The binder, a nanobody, covers a mostly helical surface of a DUF3791 domain-containing protein from Phocaeicola, where charged side chains lie among aliphatic and aromatic ones. All structures and binding effects described here are computed, not measured.

Target sequence: MLHRKLNTRGLDAFSESDEERMSKIIIFAYVSSTAVDMDYDIKDKMEWTIIFIREFGRKYGLSMKQAFNYLSRFKGIDFIDRHYDYVHTQSFASMVDDIAEYCHRHGGALV

Starting nanobody: EVQLVESGGGVVQPGGSLRLSCAASGFTISSSIMYWYRQAAGIERELIASIFTSGRTFYVDSVKGRFTISRDNSENTMYLQMNSLRAEDTGLYYCAALLLSDRDIFNLDPPEYWGQGTLVTVSS

Computed backbone of the complex, before any changes:
Amino acid sequence: MLHRKLNTRGLDAFSESDEERMSKIIIFAYVSSTAVDMDYDIKDKMEWTIIFIREFGRKYGLSMKQAFNYLSRFKGIDFIDRHYDYVHTQSFASMVDDIAEYCHRHGGALV
Amino acid sequence: EVQLVESGGGVVQPGGSLRLSCAASGFTISSSIMYWYRQAAGIERELIASIFTSGRTFYVDSVKGRFTISRDNSENTMYLQMNSLRAEDTGLYYCAALLLSDRDIFNLDPPEYWGQGTLVTVSS
């Protein structure tokens, strides 16, 4: 599934920074590949997630890249993906608080 | 060159209304995520409203039902209609944009631009 969207060209040749960029592309392509019929649903989820990551980073003093890496490592992105029907109806501030707590329960150091 | 220029700030009584404008040049607002932020004295800048490329909107709880974000693509301008204003709404209001392209939808580092801010004062 993921390979249809991303063309796996050069993954083995990329630096760690390039691998992080490719991981982001793979994650969002996976989300896109599971969407049914509605460009709005896919684009809405991606745009909501972009804003969320920025607001999470703002609260914790992280760059967008740092925030994404933290959220990816400690199940925050997975939470958004699995529960999007609920998540996108909430304010960004309340979801930053809730997902930070979720990440903490999964090993993250941020509280 | 990308520019965002806010206008429409001013002094208003509690319960009053104002409409802020954010005129954009150098990009098409319908292909960008657009935001309103506000900054009260001594407080960090907070996101209060956003409008997605689809036209879907989001608000912080403190402004829901009172503020409405919108855009006019023919004028390339975003607006914030502020009703039932309270003293707590006093602050500097900024518009901002994240410029997206088809490729930027997969990139979590899209270019971001900010306006200069417009002051809103709600005097009791």

Residues are numbered sequentially along each chain, not by an antibody scheme. Edits are always to the binder, and each variant is built from and compared with the incumbent, the best design so far.

In CDR1, Ile33 rests on target Glu47 and Ile51. In CDR2, Ser50 grazes target Ile51 and Phe92, while Arg56 forms a salt bridge with target Asp44 and hydrogen-bonds to His88. Could you tell me whether I33H/S50L/R56S improves predicted affinity?

No, predicted affinity drops sharply, and no reliable binding mode emerges. Losing the salt bridge or crowding position 50 could contribute.

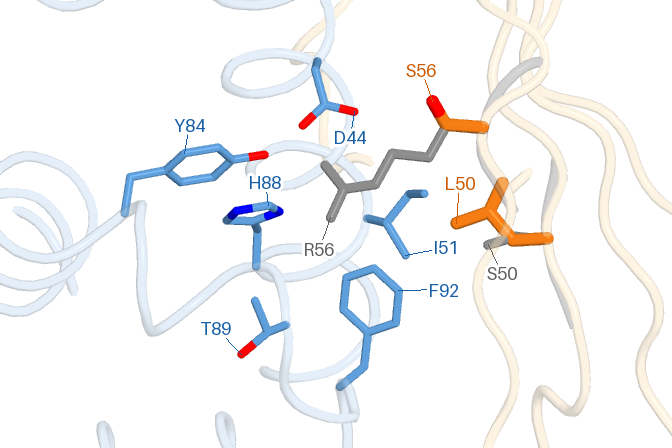
R56S and S50L are overlaid on the incumbent's pose near target Asp44, Ile51 and His88, with old side chains gray, new ones orange and target residues blue. In every panel, a dashed line is a polar contact in that particular model; the text goes by what most predictions agree on, which may be fewer bonds.

What does R56V/I105V/L108V do to predicted affinity? Besides Arg56, it replaces two CDR3 residues: Ile105, against target Lys43 and Met46, and Leu108, against target Ile53, Met64 and Phe68.

It lowers predicted affinity and leaves the binder's placement uncertain. Valine cannot form a salt bridge, and it may fall short of the nonpolar surfaces CDR3 reached.

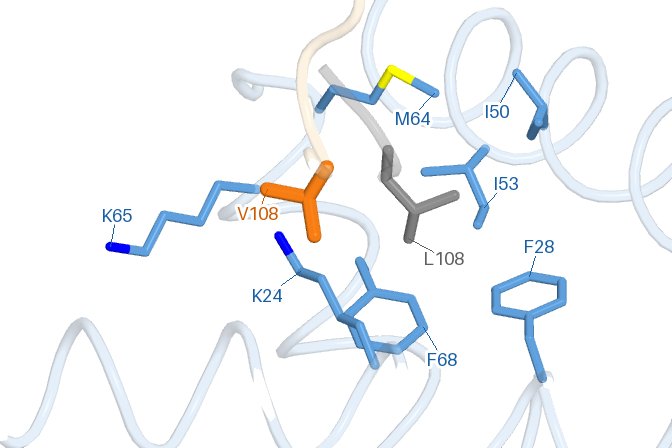
L108V is overlaid on the incumbent's pose near target Ile53, Met64 and Phe68.

I33N/Y59K changes Ile33, which lies on target Glu47 and Ile51, and CDR2's Tyr59, which has no lasting target contact. True or false: this variant is predicted to bind less tightly than the incumbent?

True, predicted binding weakens, with no dependable structure. Polar asparagine may suit target Ile51 poorly, though an indirect effect of Y59K is also possible.

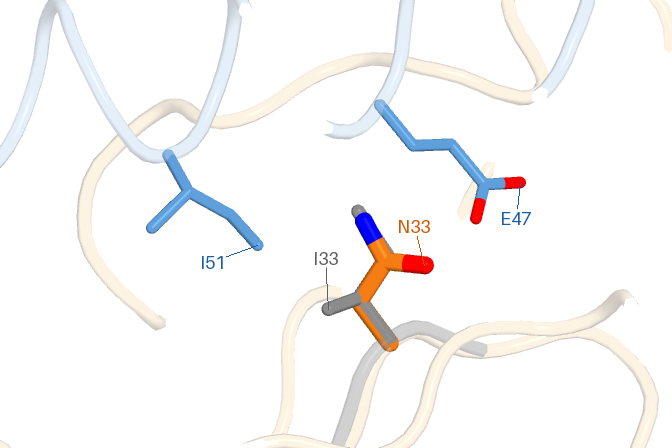
I33N is overlaid on the incumbent's pose beside target Glu47 and Ile51.

Phe58 in CDR2 leans on target Trp48 and Phe92. If F58Y were the only difference from the incumbent, would predicted binding remain the same?

No, it is predicted to increase, and this variant becomes the incumbent. Tyr58 keeps target Phe92 and trades Trp48 for Ser91, while binder Phe106 loses target Met46. A ring with a hydroxyl plausibly suits this partly polar target loop, although no new hydrogen bond appears.

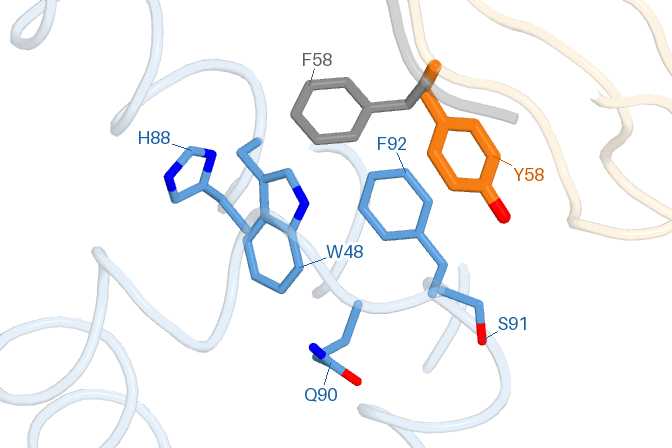
F58Y is shown with target Trp48, Ser91 and Phe92.

Leu100 in CDR3 lies against target Glu47. Would you expect L100N to destabilise the complex?

Yes, the complex is predicted to be greatly destabilised, and its arrangement becomes unclear. Leucine probably covers the nonpolar stem of the glutamate, a job for which asparagine is poorly equipped.

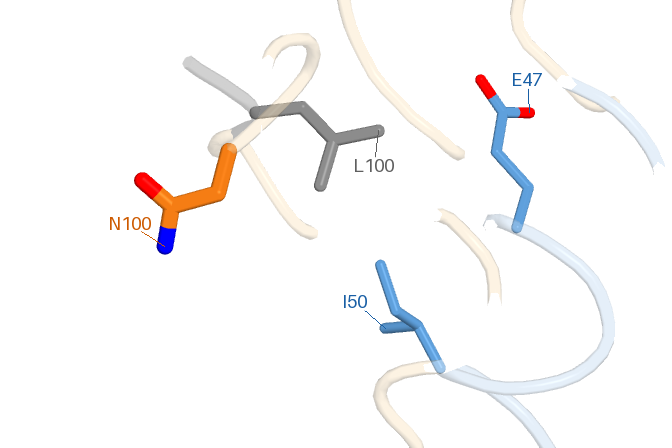
L100N is overlaid on the incumbent's pose near target Glu47 and Ile50.

Thr53 in CDR2 presses against target Glu47 and hydrogen-bonds to it through both backbone and side chain. Does T53S give better predicted affinity than the incumbent has?

No, predicted affinity is far poorer, and the binder cannot be placed reliably. Serine keeps the hydroxyl, so threonine's methyl group probably matters, either for packing or for holding that hydroxyl in position.

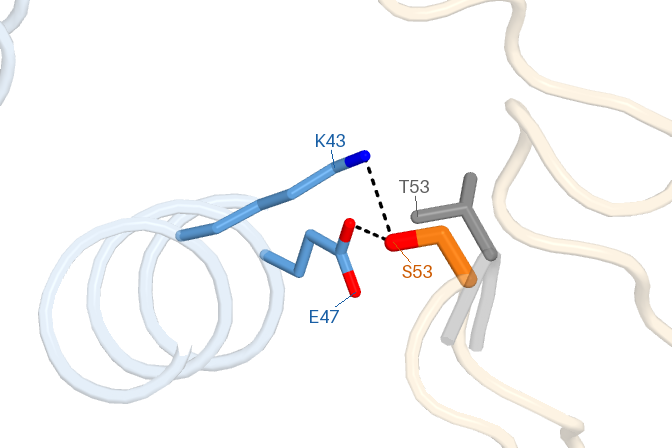
T53S is shown with target Lys43 and Glu47.

Binder Ser50 brushes target Ile51, Arg56 holds target Asp44 and His88, and CDR3's Pro110 touches target Met64. Could you say whether S50R/R56K/P110G improves computed affinity?

No, computed affinity falls steeply, without a trustworthy structure. Arginine may not fit at 50, lysine keeps the charge at 56 but not the hydrogen-bonding geometry, and glycine may loosen CDR3.

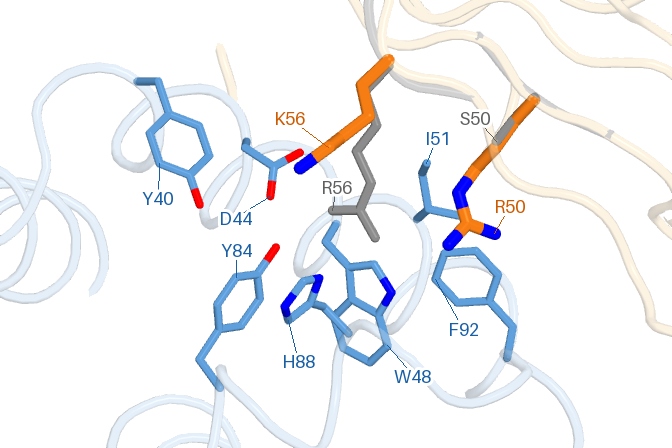
R56K and S50R are overlaid on the incumbent's pose near target Asp44, Ile51 and His88.

In CDR3, Leu100 covers target Glu47, and Glu112 forms salt bridges with target Arg54 and Arg58. What does L100M/E112K do to predicted affinity?

It lowers it greatly in the prediction, leaving the contacts unresolved. A lysine facing those arginines would probably be repelled, but the methionine may share the blame.

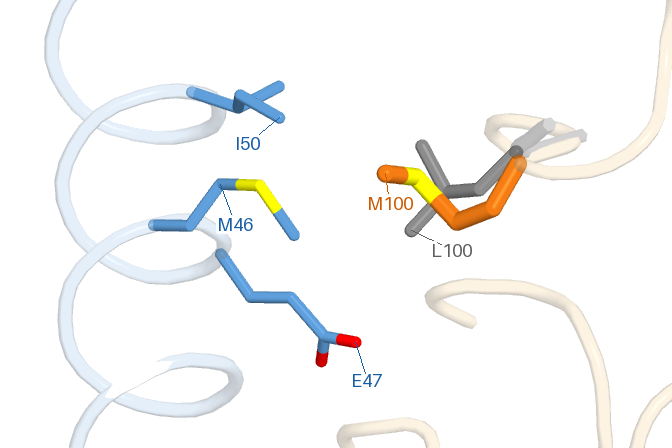
L100M is overlaid on the incumbent's pose near target Met46, Glu47 and Ile50.

Phe52 in CDR2 nestles among target Asp44, Glu47, Trp48 and Ile51, while binder Arg56 and Glu112 supply the salt bridges. True or false: F52Y/R56F/E112W weakens predicted binding?

True, predicted binding is much weaker, and no clear docking emerges. Replacing both charged residues with bulky aromatics is a plausible cause, and the tyrosine's part cannot be separated.

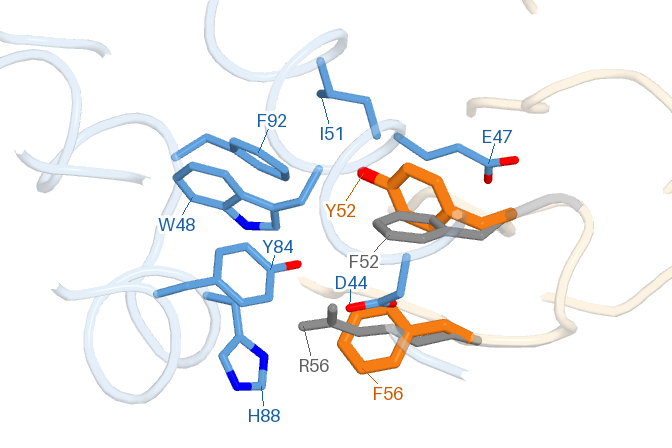
F52Y and R56F are overlaid on the incumbent's pose near target Asp44, Trp48 and His88.

Binder Thr53 bonds to target Glu47. In CDR3, Leu98 meets target Arg54, and Ile105 now meets target Met46 and Ile50. With T53K/L98Q/I105A, would modelled binding remain the same?

No, modelled binding decreases greatly, and the geometry is uncertain. Lysine complements glutamate's charge but probably cannot reproduce threonine's short-range fit, and the other edits remove nonpolar surface.

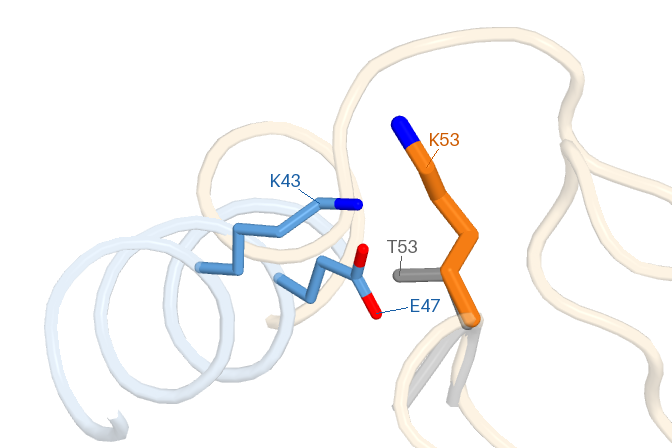
T53K is overlaid on the incumbent's pose beside target Lys43 and Glu47.

Tyr35 in CDR1 sits on target Ile51 and Arg54, while binder Thr53 and Leu100 both meet target Glu47. Would you expect Y35D/T53H/L100F to destabilise the complex?

Yes, severe destabilisation is predicted, with no convincing arrangement. Aspartate gives up the tyrosine's broad packing surface, and the new rings may crowd the target glutamate.

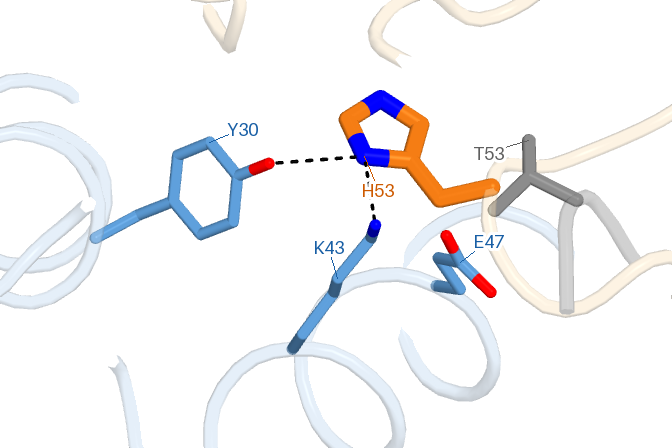
T53H is shown with target Tyr30, Lys43 and Glu47.

In the incumbent's CDR3, Phe106 touches target Ile27 and Leu108 touches target Phe68. Does F106L/L108P give better predicted affinity?

No, predicted affinity is about equal, so the incumbent stays. Leu106 meets target Lys24, and Pro108 only skims target Met64. Binder Tyr37 gains packing against target Glu55 and Thr53 a hydrogen bond to target Lys43, while Arg56 loses its bond to the target's His88 backbone. This stretch of CDR3 seems tolerant, or the gains and losses cancel.

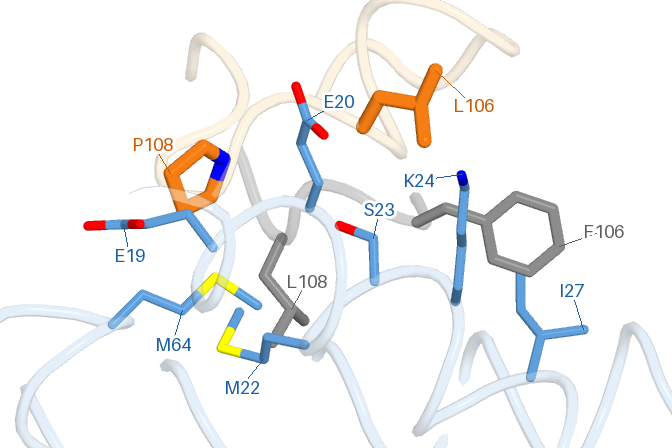
L108P and F106L are shown with target Lys24, Ile27 and Met64.

Binder Ile33 and Phe52 share target Glu47 and Ile51, and Leu98 lies along target Arg54. True or false: I33K/F52I/L98W is predicted to bind less tightly than the incumbent?

True, predicted binding is far weaker, with no settled placement. A charge beside target Ile51, a branched side chain at 52 and extra bulk at 98 could each spoil the fit.

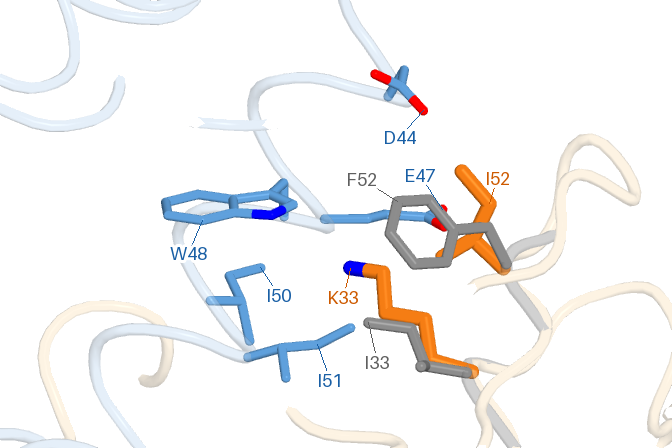
F52I and I33K are overlaid on the incumbent's pose near target Glu47, Trp48 and Ile51.

Binder Ile33 and Thr53 both contact target Glu47, and Tyr58 rests on target Ser91 and Phe92. With I33R/T53S/Y58N, would predicted binding remain the same?

No, a large decrease is predicted, and the new contacts cannot be assigned. T53S was very costly alone, so this says little about the other edits.

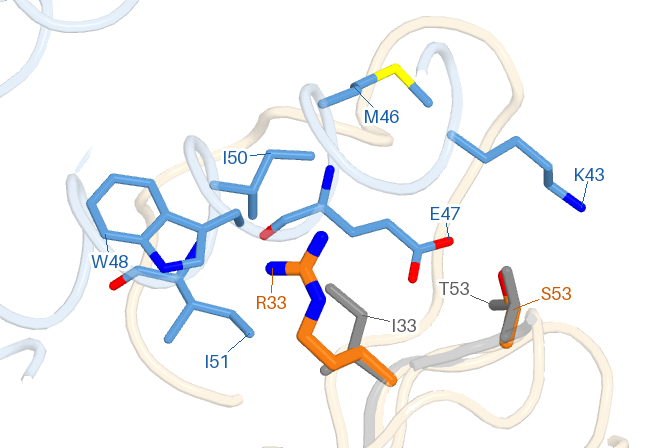
I33R and T53S are overlaid on the incumbent's pose near target Lys43, Glu47 and Ile51.

Would you expect T53H alone, replacing the threonine that hydrogen-bonds to target Glu47, to destabilise the complex?

Yes, the modelled complex is much less stable and poorly defined. Histidine can donate a hydrogen bond, but with smaller serine also failing, the site appears to need threonine's particular shape.

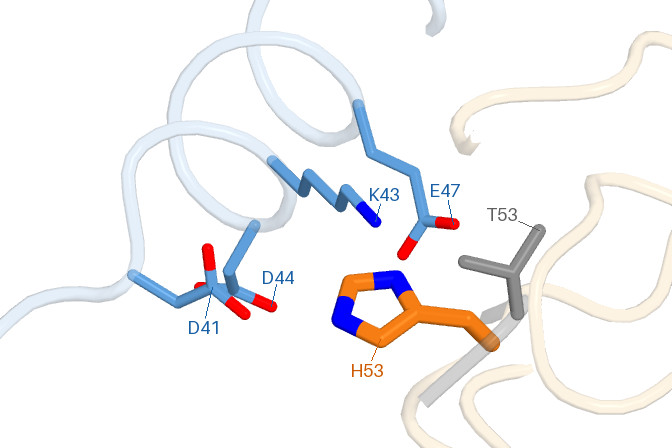
T53H is shown with target Lys43, Asp44 and Glu47.

Could you tell me whether I33R/T53S/R56I improves predicted affinity? The binder's Ile33 and Thr53 adjoin target Glu47, and its Arg56 pairs with target Asp44.

No, predicted affinity drops heavily, without a credible binding mode. The serine could account for this, although losing the salt bridge may add to the damage.

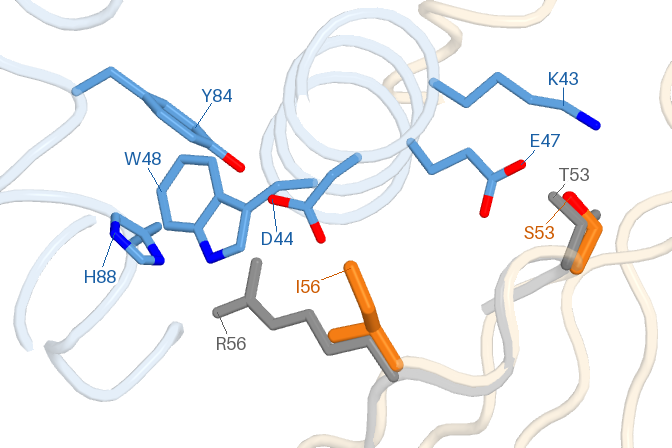
R56I and T53S are overlaid on the incumbent's pose near target Asp44, Glu47 and His88.

What does L108F, which enlarges the CDR3 leucine touching target Phe68, do to predicted affinity?

Nothing meaningful: predicted affinity holds steady, and the edit is not kept. Phe108 reaches target Met22 and Lys65 as well as Phe68, and binder Ser54 gains a hydrogen bond to target Asp44. However, Phe106 leaves target Ile27 and Arg56 loses its bond to the target's His88 backbone, perhaps offsetting the gains.

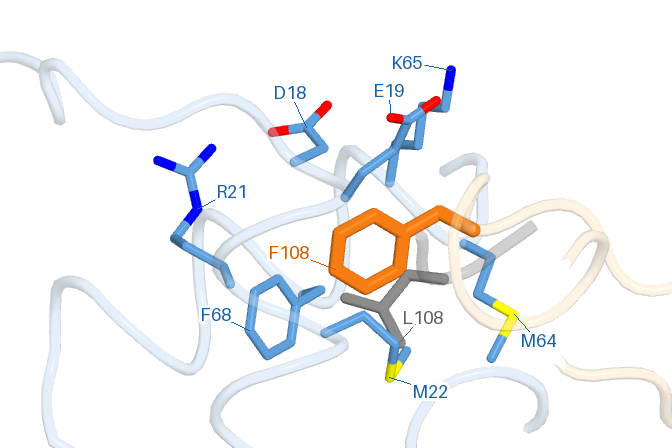
L108F is shown with target Met22, Lys65 and Phe68.

Binder Phe52 lies among target Asp44, Glu47, Trp48 and Ile51, and Phe106 touches target Ile27. True or false: F52Q/F106D is predicted to bind less tightly than the incumbent?

False, it is predicted to bind more tightly and becomes the incumbent. Gln52 hydrogen-bonds to the backbone of target Asp44 and stays against Glu47, while Asp106 merely grazes target Phe28. Binder Ser54 bonds to target Asp44 and Tyr37 settles against target Glu55, though Arg56 loses its bond to the target's His88 backbone. An amide may suit this acidic patch better than a ring, but neither edit is tested alone.

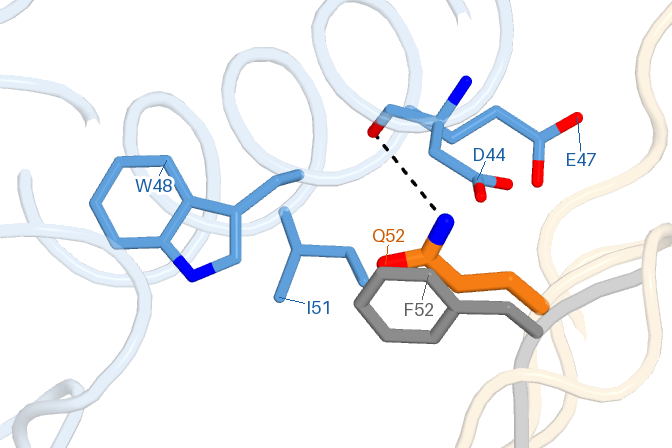
F52Q is shown with target Asp44, Glu47, Trp48 and Ile51.

In CDR3, Asp106 hardly reaches target Phe28, Pro110 rests on target Met64, and Pro111 has no consistent partner. With D106F/P110D/P111R, would predicted binding remain the same?

No, it is predicted to increase, and these edits are kept. None of the new residues contacts the target persistently, so their contacts do not explain the gain. The binder shifts: Gln52 adds a hydrogen bond to target Asp44, Thr53 adds one to target Lys43, and Leu98 reaches target Met64, while Leu108 leaves target Phe68. Replacing the prolines may let CDR3 seat differently.

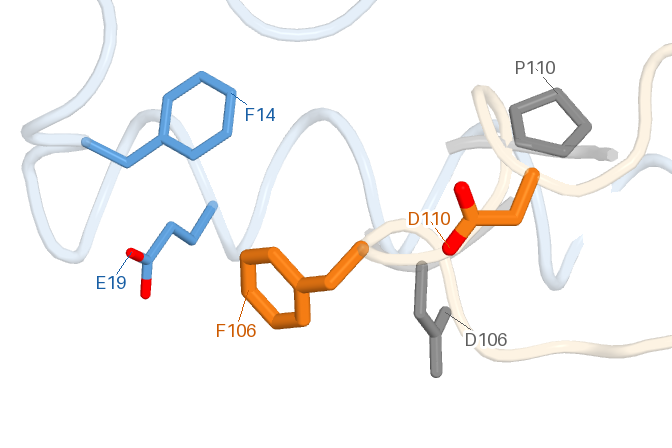
D106F and P110D are shown with target Phe14 and Glu19, with the previous binder overlaid on the new pose.

The best design overall carries F52Q/F58Y/P110D/P111R, with phenylalanine restored at 106. It is predicted to bind far better than the start, through a confidently modelled interface.

Final nanobody: EVQLVESGGGVVQPGGSLRLSCAASGFTISSSIMYWYRQAAGIERELIASIQTSGRTYYVDSVKGRFTISRDNSENTMYLQMNSLRAEDTGLYYCAALLLSDRDIFNLDDREYWGQGTLVTVSS

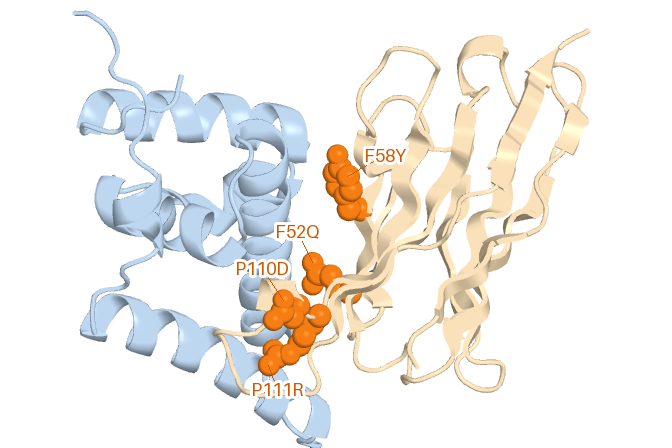
The whole final complex is shown with the target pale blue, the binder pale orange and side chains that differ from the start as orange spheres.

What does this target want from a binder?

The predictions favor a close fit around target Glu47. The clearest evidence is for binder Thr53, where neither serine nor histidine will do, and for nonpolar Leu100, where asparagine is very costly. Tyrosine is preferred to phenylalanine at 58, against target Ser91 and Phe92.

Combined edits and the final model also support glutamine at 52, joining binder Ser54 and Arg56 around target Asp44. They favor Ile33 and Tyr35 over target Ile51, and an acidic residue at 112 facing target Arg54. Framework Tyr37 hydrogen-bonds to target Arg54 and Glu55, and CDR3's Asp109 to the backbone of target Met64 and Lys65, though neither is varied.

Binder positions 106 and 108 are more forgiving, and the prolines at 110 and 111 are not required. The predictions argue against replacing Thr53 or Leu100 and, less certainly, against polar or charged residues at 33, bulk at 50, loss of Arg56 and charge reversal at 112.